# Shaping a nanobody against a RelE/ParE family toxin

The target, a type II toxin-antitoxin system RelE/ParE family toxin from Zymomonas mobilis: MILEGIDYPKGYEKRIKKELSELPKKIMEDAVIDFKRIKRGKDPYDFKPMSIIGTGVKEIRLKEKSGAYRIIYTANFADKIYILHSFQKKTEQTDKRNIDLARKRFKAISA

The starting nanobody: DVQLQESGGGLVQAGGSLRLSCAASGSVELLFAMGWWRQAPGKEREFVARINVLGYTELADSVKGRFTISIDSAENTLALQMNRLKPEDTAVYYCFASDSDDYWGQGTQVTVSS

Modelled complex:
């Protein structure tokens, strides 16, 4: 059950795991499928590059009847998938608060 | 379809320890959570502990510091280490697992004597 090769920016593991634990069941199921694809060197089924956060950062796009959800990650470090942030999307564009949070966490991977 | 088999229940004196196990089989590849609930006679089933596919764990306040939840990913086997057991921990303990659906085991009795 536990997915191998998933890691988190230093100091943020508990918070990010909490964010992920609050996702709806259907979203978690779809996220697991995408994570398995990423571990095999493939892209998520539906994603957006997020170069504004950092090189190689991508946003997984998931939806189900309660709304749209996003998981921001990068796979450019040490054979690992780093999950930076997950949230329910309230508008069509990812707002500045979520981008700034993901960027802060991205910088913590190497700090 | 997912099948759950609990083991490790029994009778133990207060202050003792037990380790419960739950083996998951069948279509387990999309499971994203496993955990434990318990039901004492005359009471509603209550949450005990949960672990998700990313390793996040949550324990009920009543068992924090005494119980530890863990999973063997290679075996898809969930464990609940129960230490410093109290008579109020007496209950039938149910393993559960989730993908888009919920799955429950048949339960294993834990009895803690004074």
């Amino acid at each position: 059950m536990i997915l191998e090769g998933i890691d988190y920016p230093k100091g943020y593991e508990k918070r990010i795991k909490k964010e992920l634990s609050e996702l709806p069941k259907k979203i978690m199921e779809d996220a697991v499928i995408d994570f398995k694809r990423i571990k095999r060197g493939k892209d998520p089924y539906d994603f957006k590059p997020m170069s504004i956060i950092g090189t190689g950062v991508k946003e997984i796009r998931l939806k189900e009847k309660s709304g749209a959800y996003r998981i921001i990650y990068t796979a450019n470090f040490a054979d690992k998938i780093y999950i930076l942030h997950s949230f329910q999307k309230k508008t069509e564009q990812t707002d500045k608060r979520n981008i700034d949070l993901a960027r802060k966490r991205f910088k913590a991977i190497s700090a | 379809d997912v099948q759950l088999q609990e083991s490790g229940g029994g009778l133990v004196q207060a202050g003792g320890s037990l380790r419960l196990s739950c083996a998951a089989s069948g279509s387990v590849e999309l499971l994203f959570a496993m955990g434990w609930w318990r039901q004492a006679p005359g009471k509603e089933r209550e949450f005990v502990a949960r672990i998700n596919v990313l390793g996040y764990t949550e324990l009920a306040d009543s068992v924090k510091g005494r119980f530890t939840i863990s999973i063997d990913s290679a075996e898809n086997t969930l464990a609940l280490q129960m230490n410093r057991l109290k008579p109020e921990d007496t209950a039938v303990y149910y393993c559960f697992a989730s993908d888009s659906d919920d799955y429950w085991g048949q339960g294993t009795q834990v009895t803690v004597s004074s």

The site spans the target's N-terminal residues and the helical stretch from K17 to K36. Every structure and effect here is computed, not measured. Nanobody numbering is sequential, and each round mutates the template, the best design so far. The first template has no reliably predicted pose.

## The three binding loops

Problem: Tighter or looser binding after F32W in CDR1 with I51P and Y56N in CDR2?

Solution: Looser, by prediction. Neither design settles into a dependable pose, so contacts cannot explain the drop. The template stays.

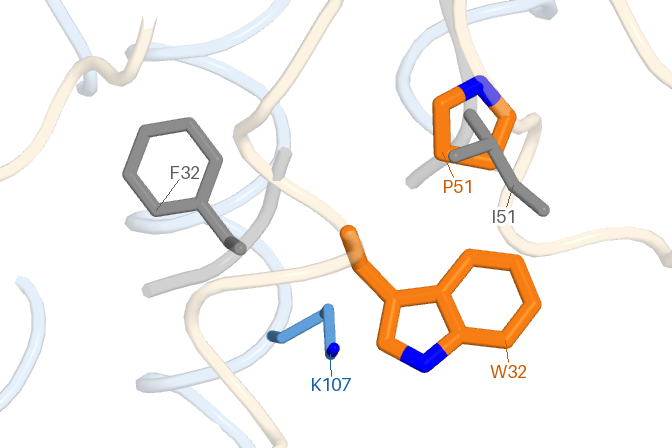
F32W and I51P near target K107, with the old binder laid onto the new pose, old side chains gray, new ones orange and target residues blue. Each close-up shows one of several predicted models, with close polar atoms joined by dashes; some don't hold up in repeat predictions, and the text doesn't count them.

Problem: How does the variant with N52D in CDR2 and S98E in CDR3 compare with the template in affinity?

Solution: It is predicted to outperform it by far, and both mutations are kept. A credible pose appears, with binder D52 grazing target L3 and binder E98 grazing target K25. Added negative charge may suit this lysine-rich surface, though such light contacts hardly explain the gain.

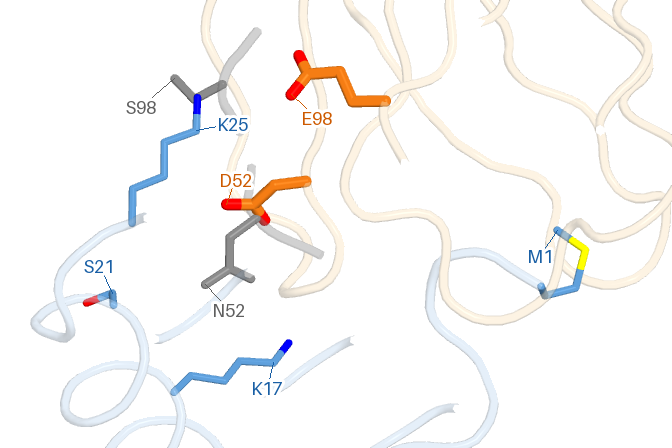
N52D and S98E with target M1, K17, S21 and K25.

Problem: What happens to binding with F32K, Y56N and, in CDR3, D99Q?

Solution: It likely falls sharply, and the pose becomes uncertain. In the template, binder F32 rests on target K25, M28, E29 and V32, binder Y56 lies against target K17 and S21, and binder D99 forms a salt bridge with target K36. Removing both rings and a charge probably costs too much support.

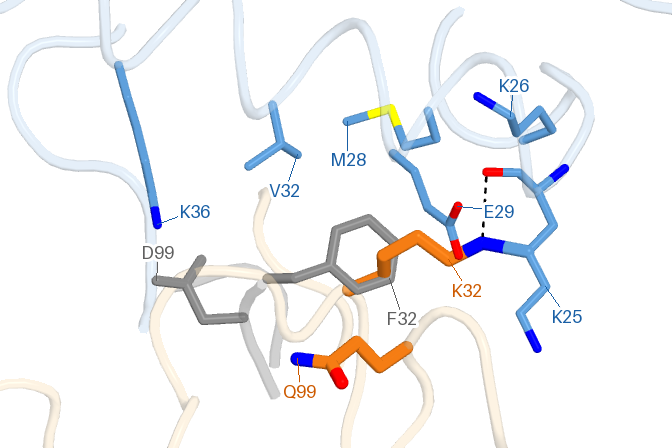
F32K and D99Q with target K25, K26, M28, E29, V32 and K36.

## CDR1 and CDR2 at the target's N-terminus and helices

Problem: Would V28T and L31I in CDR1, with L54F in CDR2, hurt how the binder sticks?

Solution: No, they are predicted to help greatly, and all three enter the template. Binder L54 touches target L20, S21 and M28, with a backbone hydrogen bond to K17. In a shifted pose, F54 nestles among target L3, I6, L20, M28, F35 and I83, with a backbone hydrogen bond to Y8. Filling this hydrophobic pocket plausibly helps, though the mutation is not tested alone. Binder positions 28 and 31 contribute little contact before or after, while binder L30 moves from target I6 and F35 to E29 and I33.

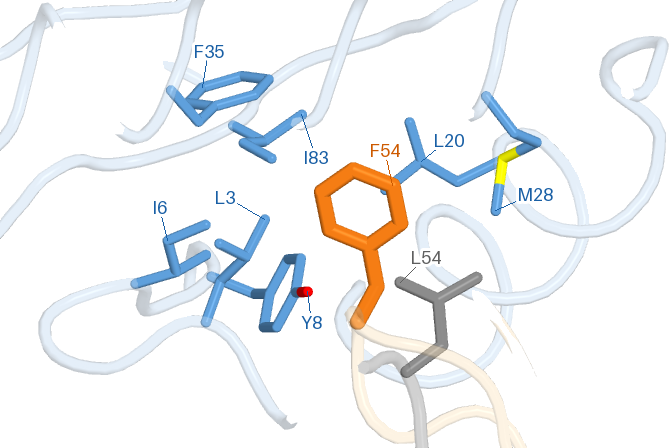
L54F with target L3, I6, Y8, L20, M28, F35 and I83.

Problem: Tighter or looser after I31V and V53A?

Solution: Much looser, the prediction says. Binder V53 sits against target M1, L3 and V32 and shares a backbone hydrogen bond with L3, whereas alanine only skims the area. Binder V31 gains contact with target I2, apparently too little to compensate. The template stands.

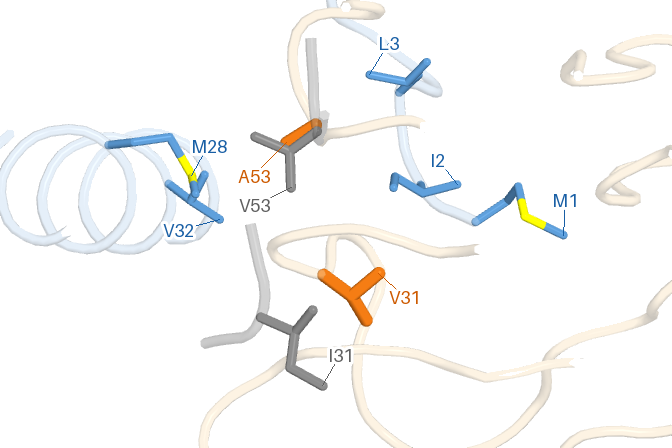
V53A and I31V with target M1, I2, L3, M28 and V32.

Problem: How does affinity with F32S and, in CDR3, D102E compare with the template's?

Solution: It is predicted to fall short. Binder F32 covers target K25, M28 and E29, while serine reaches only M28, and binder S100 loses its backbone hydrogen bond to target E29. Either acid at binder position 102 pairs with target K25, so the missing ring is the likelier cause.

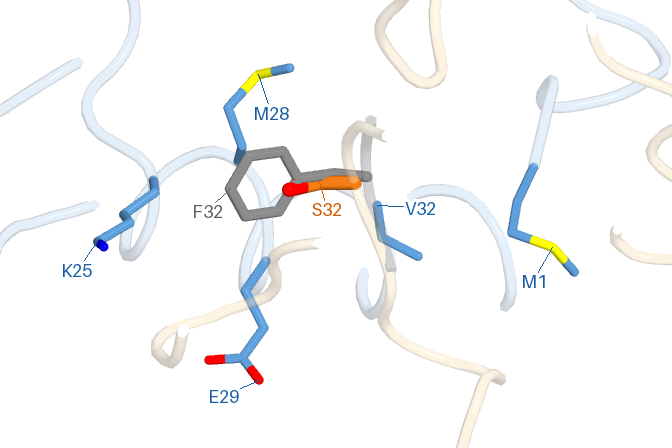
F32S with target M1, K25, M28, E29 and V32.

Problem: What happens to binding with I51R and T57I in CDR2 and D101R in CDR3?

Solution: It likely goes up, and all three are carried forward. The contacts do not explain why. Binder I51 leans on target I2, while arginine merely brushes M1 and I2. Binder position 57 stays out of steady contact, and 101 still just grazes target K25. Binder V53 even loses its hydrogen bond to target L3 and its contact with V32.

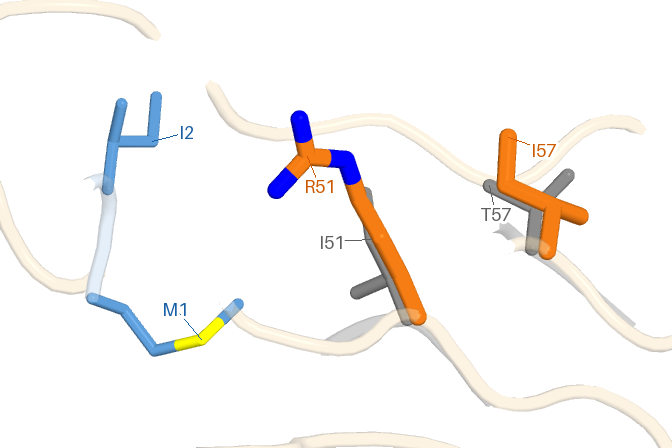
I51R and T57I with target M1 and I2.

Problem: Would F32Y, R101I and, in CDR2, G55L hurt binding?

Solution: Yes, they are predicted to hurt badly, so none is kept. Binder Y32 retains phenylalanine's partners, binder position 55 trades a glancing contact with target K17 for contact with I2, and binder I101 leaves target K25. Binder S100 also loses a hydrogen bond to target E29. The loop may need glycine's flexibility at 55, but the mutations cannot be separated.

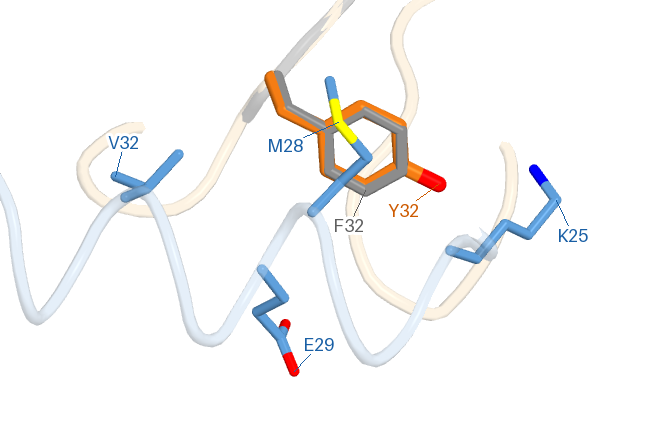
F32Y with target K25, M28, E29 and V32.

Problem: Tighter or looser after L30W, I31D and F54V?

Solution: Far looser in the prediction, with no trustworthy pose left. Valine is probably too small for the pocket that binder F54 fills. Tryptophan may also disturb binder L30's seat on target E29 and I33, and aspartate puts a charge where binder I31 brushes target M1.

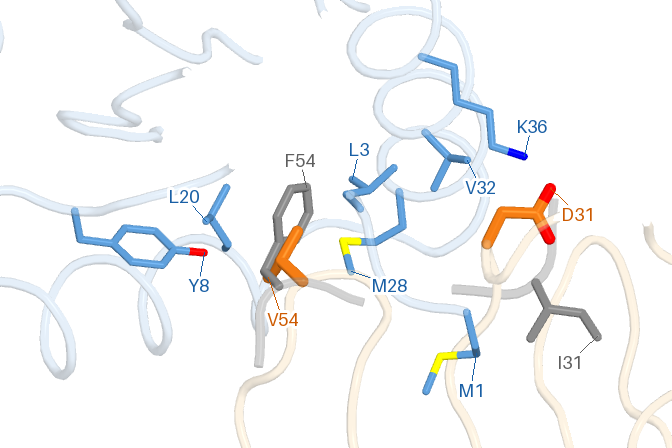
F54V and I31D, with the variant laid onto the earlier pose, beside target M1, L3, Y8, L20, M28, V32 and K36.

## CDR1 and CDR3 around target K25 and E29

Problem: How does the F32A and S100T variant compare with the template in affinity?

Solution: It is expected to fall far short. Alanine keeps just a trace of the binder ring's contact, at target M28. Binder S100 makes backbone and side-chain hydrogen bonds to target E29, while threonine instead rests on target K26. Binder E98's salt bridge to target K25 also goes, suggesting that CDR3 is displaced.

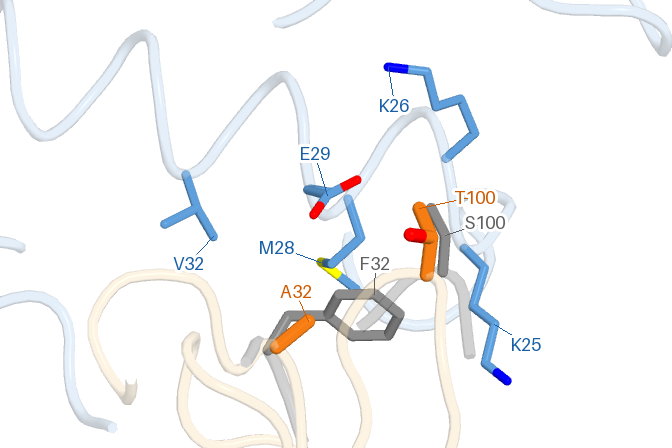
F32A and S100T with target K25, K26, M28, E29 and V32.

Problem: What happens to binding with L30Q, I31F and D99K?

Solution: It likely drops steeply. Binder position 30 leaves target E29 and I33 for V32, K36 and a hydrogen bond to M1's backbone, while binder F31 still only brushes M1. D99K removes a like-charge pairing with target E29 but brings lysine near target K25. Binder E29, D52 and V53 all lose contacts, which may outweigh any relief.

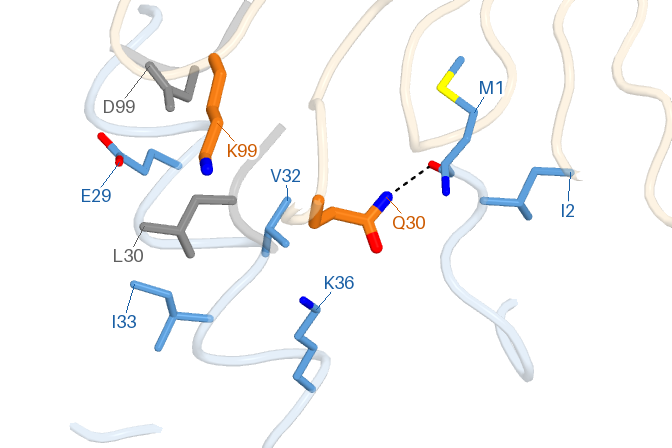
L30Q and D99K with target M1, I2, E29, V32, I33 and K36.

Problem: Would L30P, F32Y and S100V hurt binding?

Solution: Yes, a large loss is predicted. Binder P30 reaches target V32 instead of E29 and I33, while Y32 again keeps the ring's contacts. Binder V100 touches target E29 without serine's hydrogen bonds, and the salt bridge from binder E98 disappears. Both loops seem less well anchored.

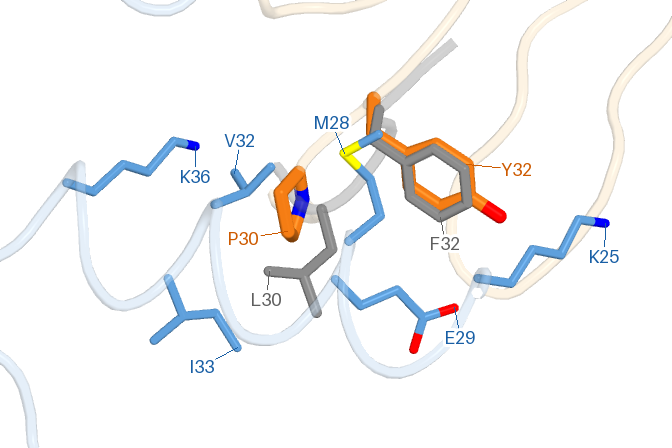
F32Y and L30P with target K25, M28, E29, V32, I33 and K36.

## The hydrophobic pocket and its rim

Problem: Tighter or looser after D52S, V53F and S100K?

Solution: Much looser, as modelled. Binder position 52 loses target M28. Binder F53 trades target M1 for V32 and F35 while keeping L3, and may crowd its neighbor F54, which loses L3 and gains A31. Binder K100 touches target K26 and E29 but keeps only the backbone hydrogen bond, and binder E98's salt bridge breaks again.

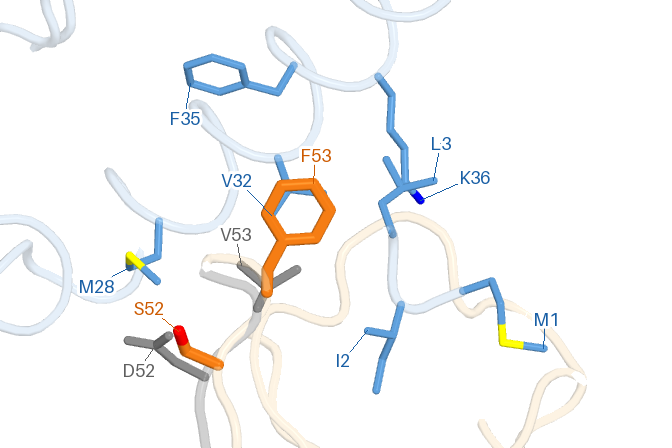
V53F and D52S with target M1, I2, L3, M28, V32, F35 and K36.

Problem: How does affinity with L30I and Y56G compare with the template's?

Solution: It is predicted to be far lower. Binder Y56 lies along target K17, K18 and S21 and hydrogen-bonds to K18, all of which glycine gives up. Binder I30 leaves target E29 and I33 and scarcely reaches K36, hinting that shape matters as well as hydrophobicity.

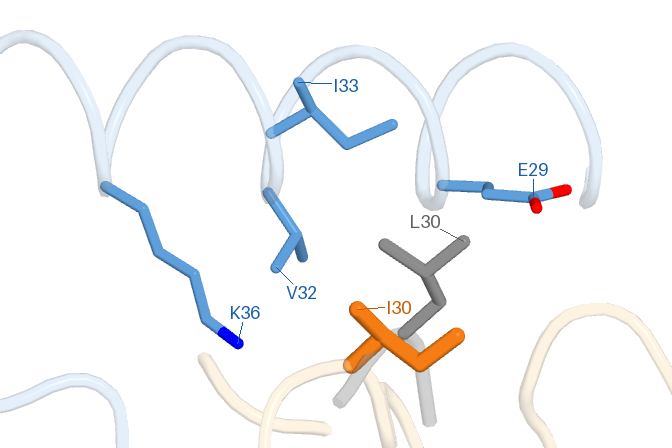
L30I with target E29, V32, I33 and K36.

Problem: What happens to binding with V53A and F54Y?

Solution: It likely goes down a long way. Binder A53 keeps target L3 but loses M1. Binder Y54 retains all of phenylalanine's partners, though burying a hydroxyl among them may be costly. V53A also appears in an earlier large loss, so tyrosine need not be responsible.

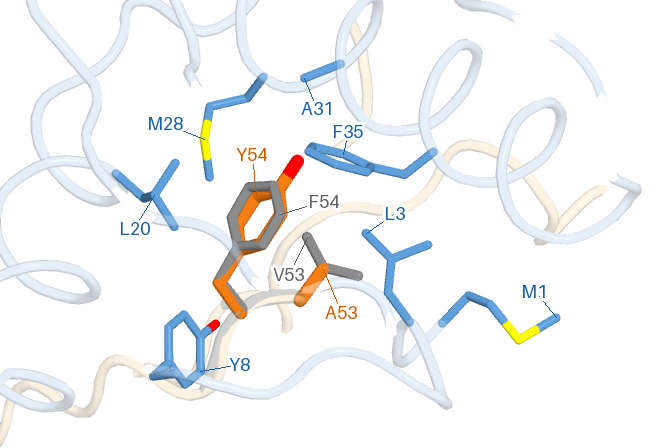
F54Y and V53A with target M1, L3, Y8, L20, M28, A31 and F35.

Problem: Would D52I and G55W hurt binding?

Solution: Yes, severely, by prediction. The pose shifts, and binder W55, whose predecessor only grazes target K17, enters the pocket among target L20, L23, M28, A31, F35, I71 and I83, with a backbone hydrogen bond to Y8. Meanwhile binder position 52 loses target M28, binder M34 loses M1, and binder V53 loses M1 and L3. The new burial apparently cannot repay those losses.

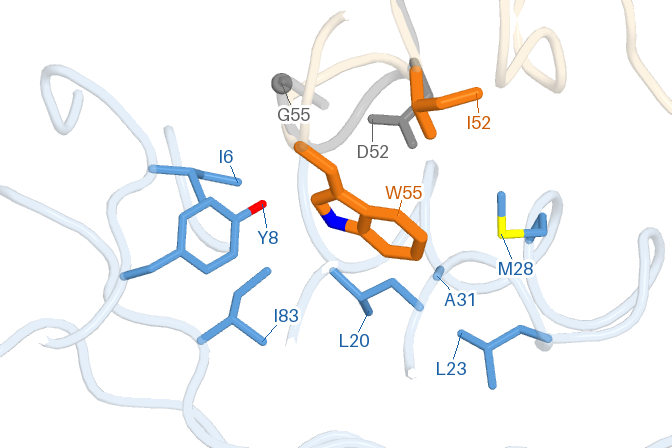
G55W and D52I, with the old binder laid onto the new pose, beside target I6, Y8, L20, L23, M28, A31 and I83.

## What this target wants

The best design carries V28T, L31I, I51R, N52D, L54F, T57I, S98E and D101R. It has a confidently modelled interface and is predicted to bind far better than the start.

Its sequence: DVQLQESGGGLVQAGGSLRLSCAASGSTELIFAMGWWRQAPGKEREFVARRDVFGYIELADSVKGRFTISIDSAENTLALQMNRLKPEDTAVYYCFAEDSRDYWGQGTQVTVSS

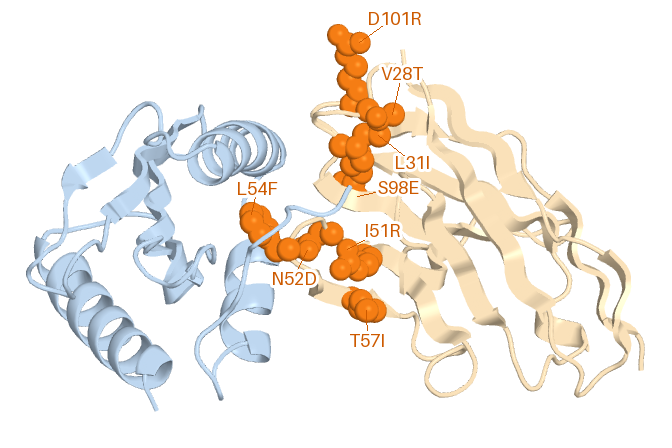
The final complex, with the target pale blue, the binder pale orange and side chains that differ from the start as orange spheres.

The predictions favor phenylalanine at binder position 54, filling the pocket of target L3, I6, L20, M28, F35 and I83. Around it they favor binder D52 against target M28, a medium-sized V53 against M1 and L3, glycine at 55, and Y56 along K17, K18 and S21. In CDR1, they favor L30 on target E29 and I33, and F32 across K25, M28 and E29. In CDR3, they favor acids at 98 and 102 for target K25, and a small hydrogen-bonding serine at 100 for E29.

Mutations always come in groups, so each preference is an inference. With that caution, the predictions argue against replacing the binder's rings at 32, 54 and 56, resizing 53, adding bulk at 55 or 100, or swapping L30 or D52, even for similar residues.